The target is the FKBP-type domain of mouse FKBP6, an inactive peptidyl-prolyl cis-trans isomerase. Its site combines strands, loops and a short helix, offering both charged and hydrophobic side chains to a 67-residue minibinder.

Target sequence: DASVLVKYSGYLEHMDKPFDSNCFRKTPRLMKLGEDITLWGMELGLLSMRKGELARFLFKPAYAYGTLGCPPLIPPNATVLFEIELIDFL

Starting binder: NLESFDFSFLSKEQKKSVEKFLEKYKNEIKDIEISPSPGGYFFQLEFKDRIIDFFVDMKANIKILKQ

The two are predicted to dock like this:
Amino acid sequence: DASVLVKYSGYLEHMDKPFDSNCFRKTPRLMKLGEDITLWGMELGLLSMRKGELARFLFKPAYAYGTLGCPPLIPPNATVLFEIELIDFL
Amino acid sequence: NLESFDFSFLSKEQKKSVEKFLEKYKNEIKDIEISPSPGGYFFQLEFKDRIIDFFVDMKANIKILKQ
């Protein structure tokens, strides 16, 4: 039900370049918690954070893109690292 | 203007759906951000004065999330 403004970078294990990032964009991403398109790990991580906090999370597949992944960018059963900055609550 | 954006990672069906959806905004789109999500891809369309968010699932269905 809550909405949050976030900046993030997501990485496959052992990769230095993110597969997804909005850190270079003017507009932080507005995430509505509880939607089925949001990674479960991201939702849990954000709920643990305070405004202005920068945190890093390692999400096993069950908390990320699962056994199916998100081809072609995310392979099946991928563990991912997310660095998340919680900008604000709305 | 749509030709400048790279959709090569989408399936043929997803690309067709996305391109059809975007046609009505031809020449108004300033930028497109794409993120992988569970079950598909999230899109954020940046315009001069507004942002549109939508999702294309693996079956190429479009769902508008925010206008």

All structures and binding effects here come from computation, not from experiment. Each step mutates the reference, meaning the best binder so far.

At the start, binder S35 hydrogen-bonds to target Y8 and D20, while the neighboring prolines P36 and P38 lie against largely hydrophobic surface. Binder D31 and E33 form salt bridges with target R25.

## Step 1: E3D+F42W+F55T

Binder E3 has no lasting contact, F42 rests on target R29 and I37, and F55 also meets I37. The variant is predicted to bind better and becomes the reference. W42 additionally reaches target M31, T55 only grazes I37, and binder E33 gains a salt bridge, a backbone hydrogen bond and packing with target R29. The larger ring may fill the surface more fully, but no mutation is tested alone.

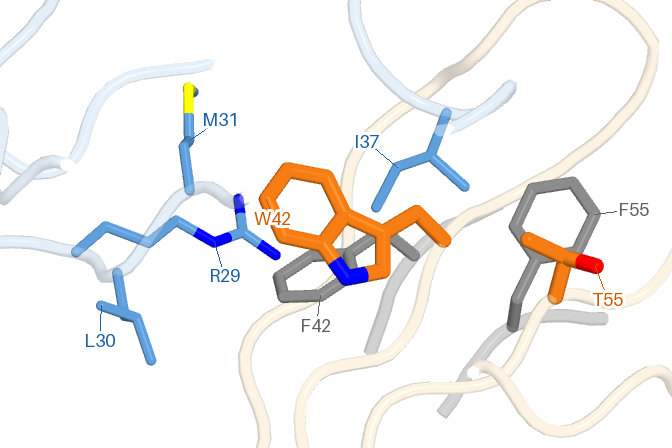
F42W and F55T near target R29, M31 and I37, with old side chains gray, new ones orange and target residues blue. The close-ups each come from a single predicted structure, whose polar contacts are dashed; only those that persist from model to model count as bonds in the text.

## Step 2: D6Y+S37E+T55Y

Binder D6 makes no stable contact, S37 lies against target I37, and T55 brushes it. This combination is predicted to bind worse. Y6 engages target F19, D20 and L73, E37 pairs with R29, and Y55 finds no partner. Binder E33 loses its hydrogen bond and packing with target R29. Gains and losses are too mixed to assign blame.

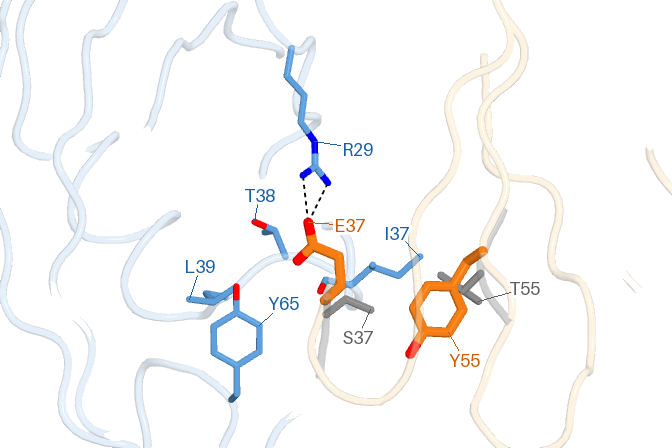
S37E and T55Y with target R29, I37 and T38.

## Step 3: S37E

Alone, this mutation replaces the small serine beside target I37 with an acid. Predicted binding is worse, so the serine stays. E37 forms a salt bridge with target R29 and touches T38, but binder E33 loses its contacts with R29. The new bridge seems to displace an existing one.

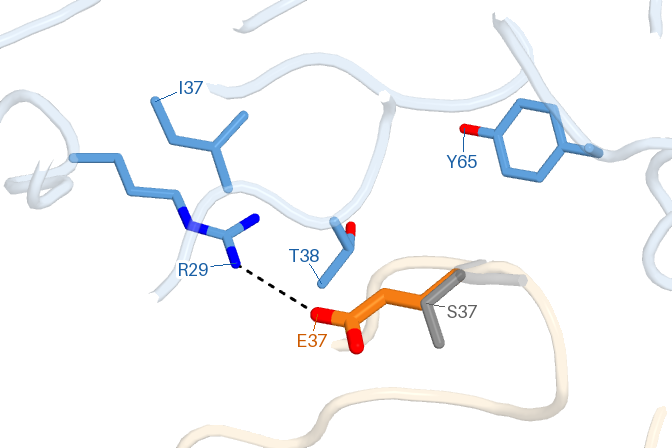
S37E with target R29, I37 and T38.

## Step 4: S37E+P38Y+Q44R

Binder S37 touches target I37, loop residue P38 sits on L39, and Q44 hydrogen-bonds to the L30 backbone. The trio is predicted to bind far worse and is dropped. No reliable complex emerges, so contacts cannot explain the loss.

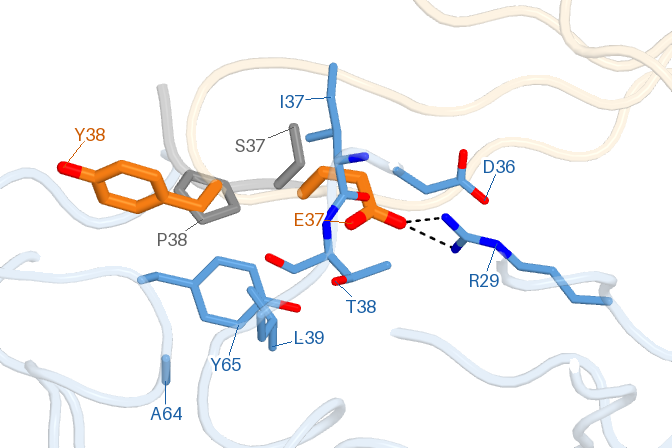
P38Y and S37E among target R29, I37, L39 and Y65.

## Step 5: D6Y+Q44R+V56I

Binder D6 and V56 lack steady partners, while Q44 bonds to the backbone of target L30. The result is predicted to bind better, making it the new reference.

The binder shifts position. Y6 hydrogen-bonds to target D20 and the F19 backbone and rests on L73, R44 keeps the L30 bond, and I56 makes no steady contact. Binder F5 and F9 now reach target L73, and D3 replaces D31 as a partner of target R25. Tyrosine, offering both a ring and a hydroxyl, plausibly suits this mixed patch, though its share of the gain is unknown.

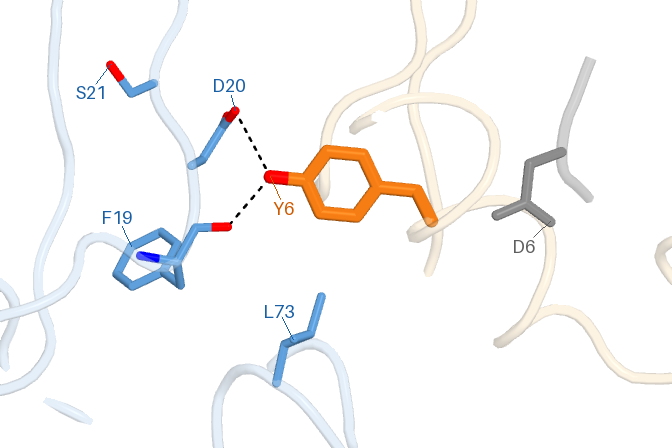
D6Y near target F19, D20 and L73, with the old binder overlaid on the new pose.

## Step 6: P38Y

Binder P38 now nestles against target T38, L39 and Y65. With tyrosine there, the design is predicted to bind far worse and is discarded. Y38 keeps only Y65, and binder E33 loses its salt bridge to target R29. The compact proline probably fits where a large ring cannot, and may also hold the loop in shape.

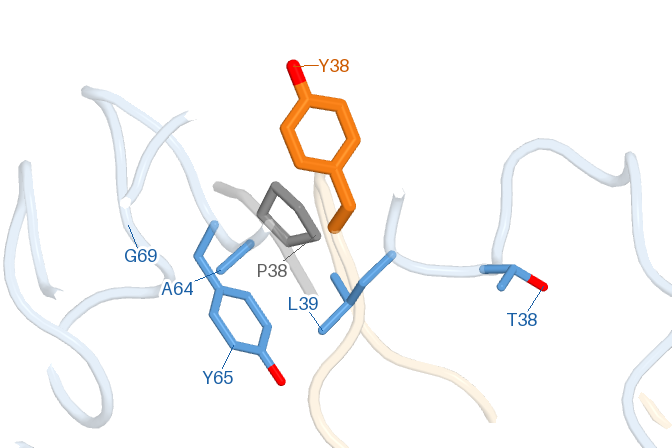
P38Y with target T38, L39 and Y65.

## Step 7: P36K+T55Y+L65Y

Binder P36 contacts target D20 and C70, T55 skims T38, and L65 leans on D36. Far worse binding is predicted, and the reference stands. The model finds no dependable arrangement. A long, charged lysine may suit the proline's snug position poorly, but the other mutations could contribute.

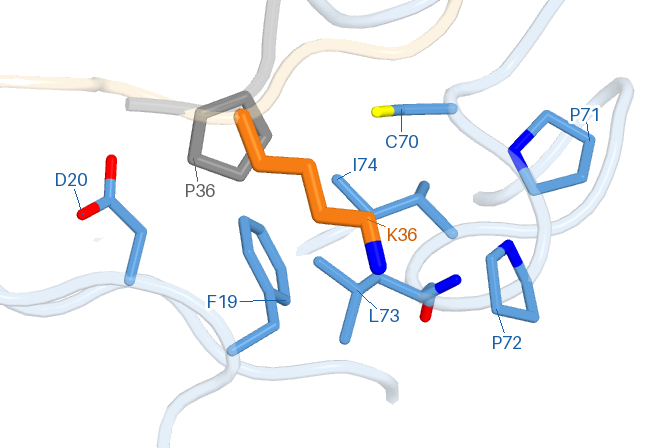
P36K near target D20, C70 and I74, with the variant overlaid on the earlier pose.

## Step 8: I34D+S37E+Y41F

Binder I34 grazes target R25, S37 meets T38, and Y41 covers C70 and L73. This set is predicted to bind worse and is not kept. D34 lightly touches target D20, E37 stays on T38, and F41 retains only C70. Binder D3 and E33 both lose their bridges to target R25, although D31 regains one. The added acids may unsettle this charge network.

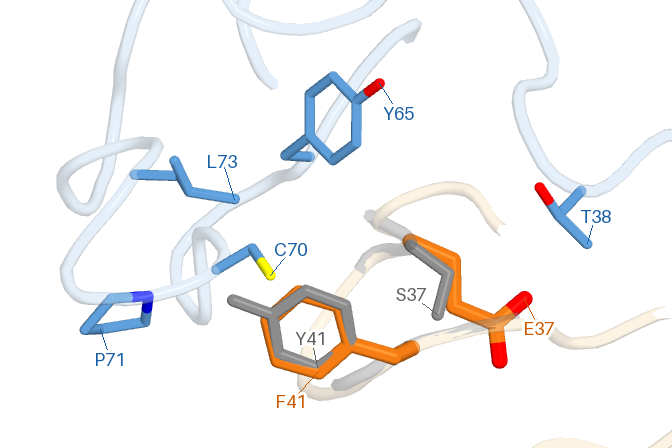
S37E and Y41F with target T38, C70 and L73.

## Step 9: L2Q+P38I+G40N

Binder L2 brushes target S21 and R25, P38 sits against T38, L39 and Y65, and G40 skims G69 and C70. The variant is predicted to bind far worse and is set aside. Its placement is uncertain. Replacing both a proline and a glycine could distort the binder's turn.

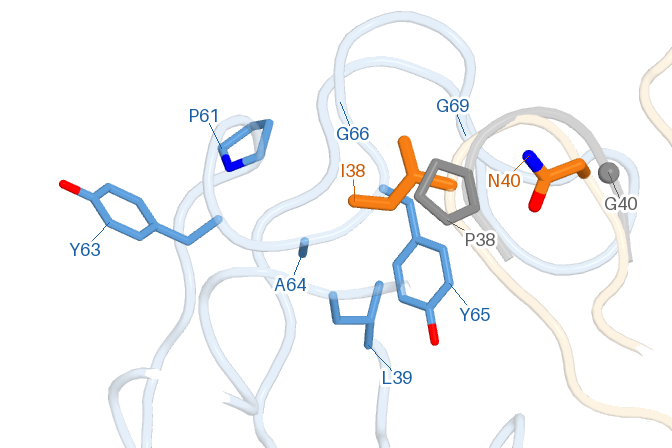
P38I and G40N near target L39, Y65 and G69, with the variant overlaid on the earlier pose.

## Step 10: F9Y+P36F+W42Y

Binder F9 rests on target P72 and L73, P36 on D20 and C70, and W42 on R29. Predicted binding is far worse, leaving the reference in place. No trustworthy complex is found. The two aromatic swaps are chemically milder, so crowding at position 36 is a reasonable but unproven suspect.

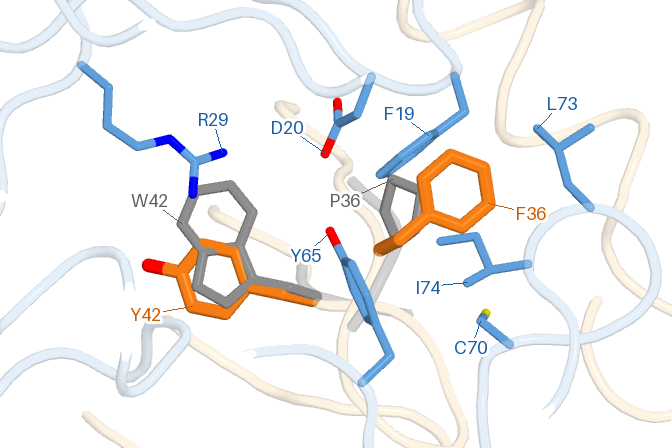
P36F and W42Y with target D20, R29 and C70.

## Step 11: F5M

Binder F5, in the first helix, lies against target L73. The methionine version is predicted to bind better and takes over as the reference. M5 only grazes L73, and binder Y41 loses its contact with that leucine. The contacts do not explain this gain.

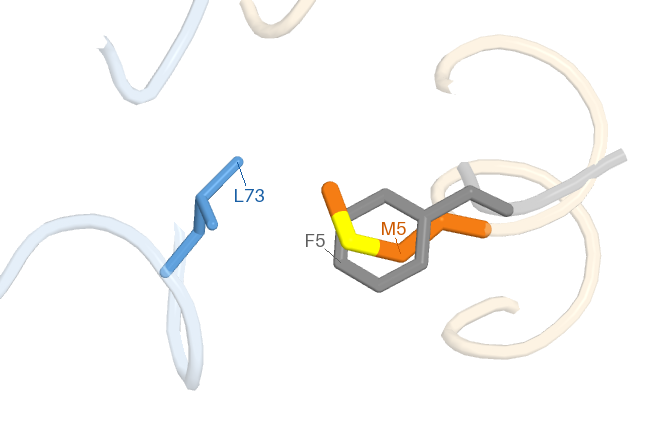
F5M beside target L73.

## Step 12: F9A+S37E+P38Y

Binder F9 covers target P72 and L73, S37 touches T38, and P38 meets T38, L39 and Y65. Together the mutations are predicted to bind far worse, so none is kept. No credible pose results. Two were already unfavorable alone, which leaves the effect of F9A unknown.

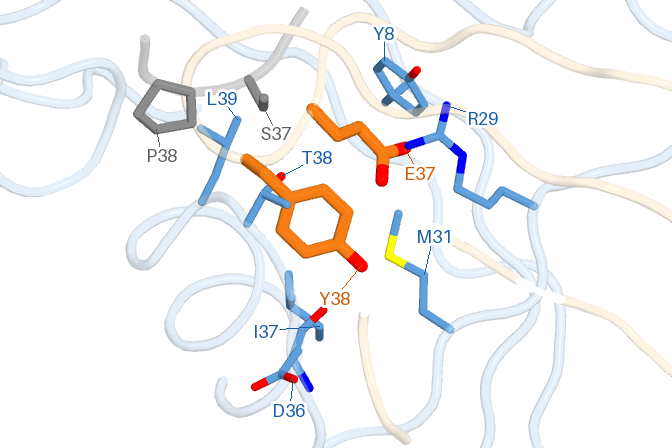
P38Y and S37E near target R29, T38 and L39, with the variant overlaid on the earlier pose.

## Step 13: S37E+T55Y+M58F

Binder S37 contacts target T38, T55 just reaches it, and M58 brushes L68. This design is predicted to bind far worse and is dropped. E37 pairs with target R29, E37 and Y55 both touch I37, and F58 meets C70. Meanwhile, binder E33 loses its bridge to target R29, and binder Y6 and G39 lose hydrogen bonds to target D20 and G69. The new contacts apparently fail to repay those losses.

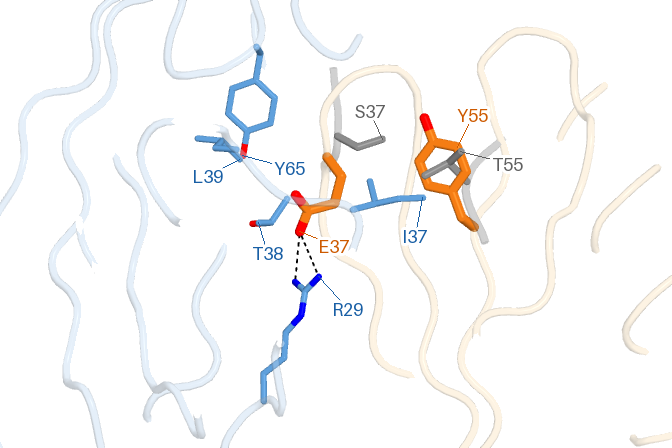
S37E and T55Y with target R29, I37 and T38.

## Step 14: M58F

Binder M58, a loop residue only lightly touching target L68, now changes alone. Predicted binding is about the same, and the reference is retained. F58 rests on target P71, while binder K66 loses contact with target E35. This mutation alone therefore seems unlikely to account for the previous drop.

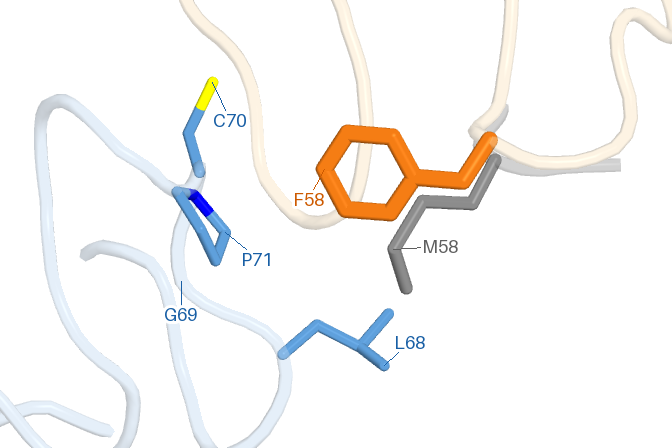
M58F with target L68, C70 and P71.

## Step 15: D3E+E33F+W42F

Binder D3 forms a salt bridge with target R25, E33 bridges both R25 and R29, and W42 lies on R29. The variant is predicted to bind far worse and is not adopted. It has no reliable placement. Phenylalanine cannot supply the charge that paired with two arginines, a likely cost, although two mutations from step 1 are also reversed.

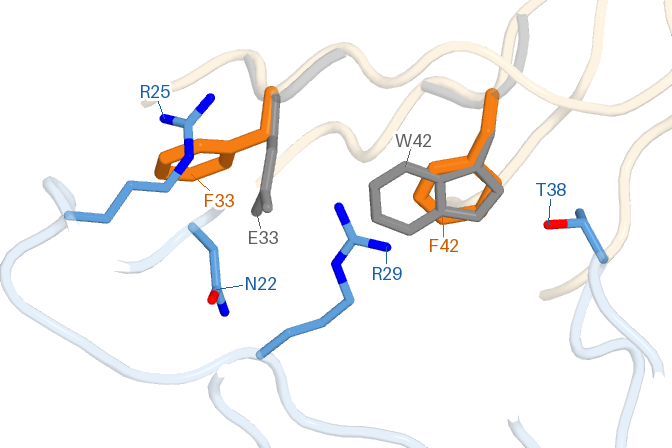
E33F and W42F near target R25 and R29, with the variant overlaid on the earlier pose.

## Step 16: E33L+P36A+G39S

Binder E33 pairs with target R25 and R29, and P36 contacts D20, C70 and I74. Binder G39 makes a backbone-to-backbone hydrogen bond with target G69. Again the prediction is far worse binding, and the reference holds. The complex is too uncertain to inspect. Lost charge, reduced packing and an altered turn could each contribute.

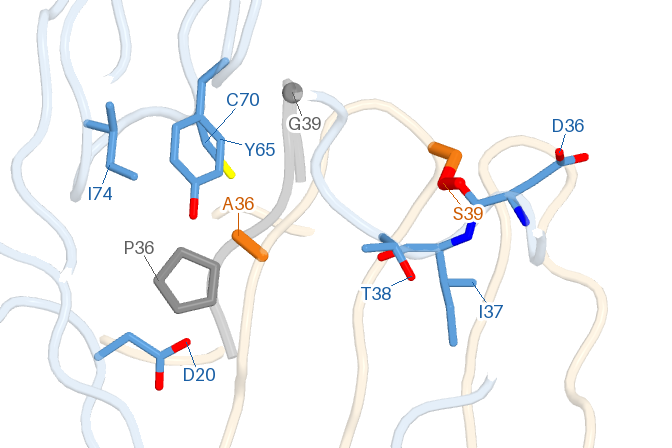
P36A and G39S with target D20, C70 and I74.

## Step 17: P38Y

This mutation returns in the M5 background, where binder P38 still touches target T38, L39 and Y65. It is predicted to bind far worse, so proline stays. Y38 reaches target Y65 and G66 but gives up T38 and L39, and binder K66 loses its contacts with target E35 and D36. Poor fit is again the likely reason.

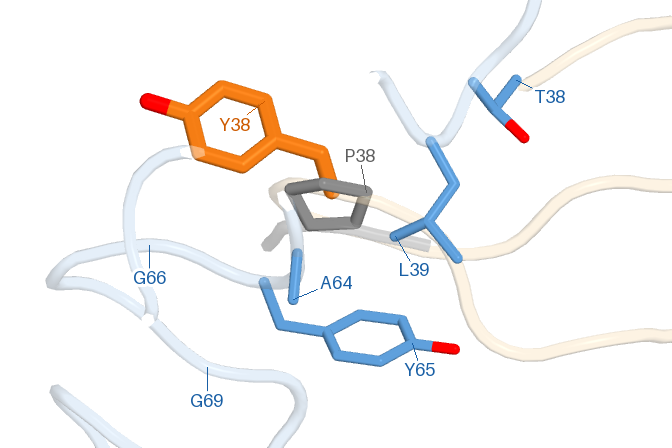
P38Y with target T38, L39, Y65 and G66.

## What the predictions favor

The best design is the reference from step 11, carrying E3D+F5M+D6Y+F42W+Q44R+F55T+V56I. It is predicted to bind far better than the starting binder, with a confidently modelled interface.

Final binder: NLDSMYFSFLSKEQKKSVEKFLEKYKNEIKDIEISPSPGGYWFRLEFKDRIIDFTIDMKANIKILKQ

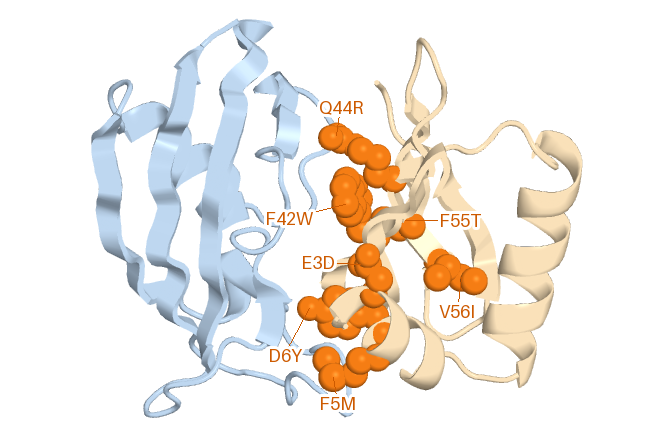
The final complex, with the target pale blue, the binder pale orange and the mutated side chains as orange spheres.

At the center, the predictions favor compact residues at binder positions 35 to 39. S35 hydrogen-bonds to target Y8 and D20, P36 fits against D20, C70 and I74, and S37 meets T38. P38 contacts target T38, L39 and Y65, and G39 bonds to the G69 backbone.

Around this core, the favored design sets binder acids D3 and E33 against target R25, with E33 also reaching R29. Its aromatic residues cover nearby surface: Y6 at target F19, D20 and L73, F9 at P72 and L73, Y41 at C70, and W42 at R29. Binder R44 hydrogen-bonds to the target L30 backbone, and methionine is preferred to phenylalanine at binder position 5.

The clearest things to avoid are tyrosine at binder position 38 and glutamate at 37, each predicted to weaken binding on its own. Replacing binder P36 or removing the charge of E33 also looks unfavorable, though that evidence comes only from combined mutations.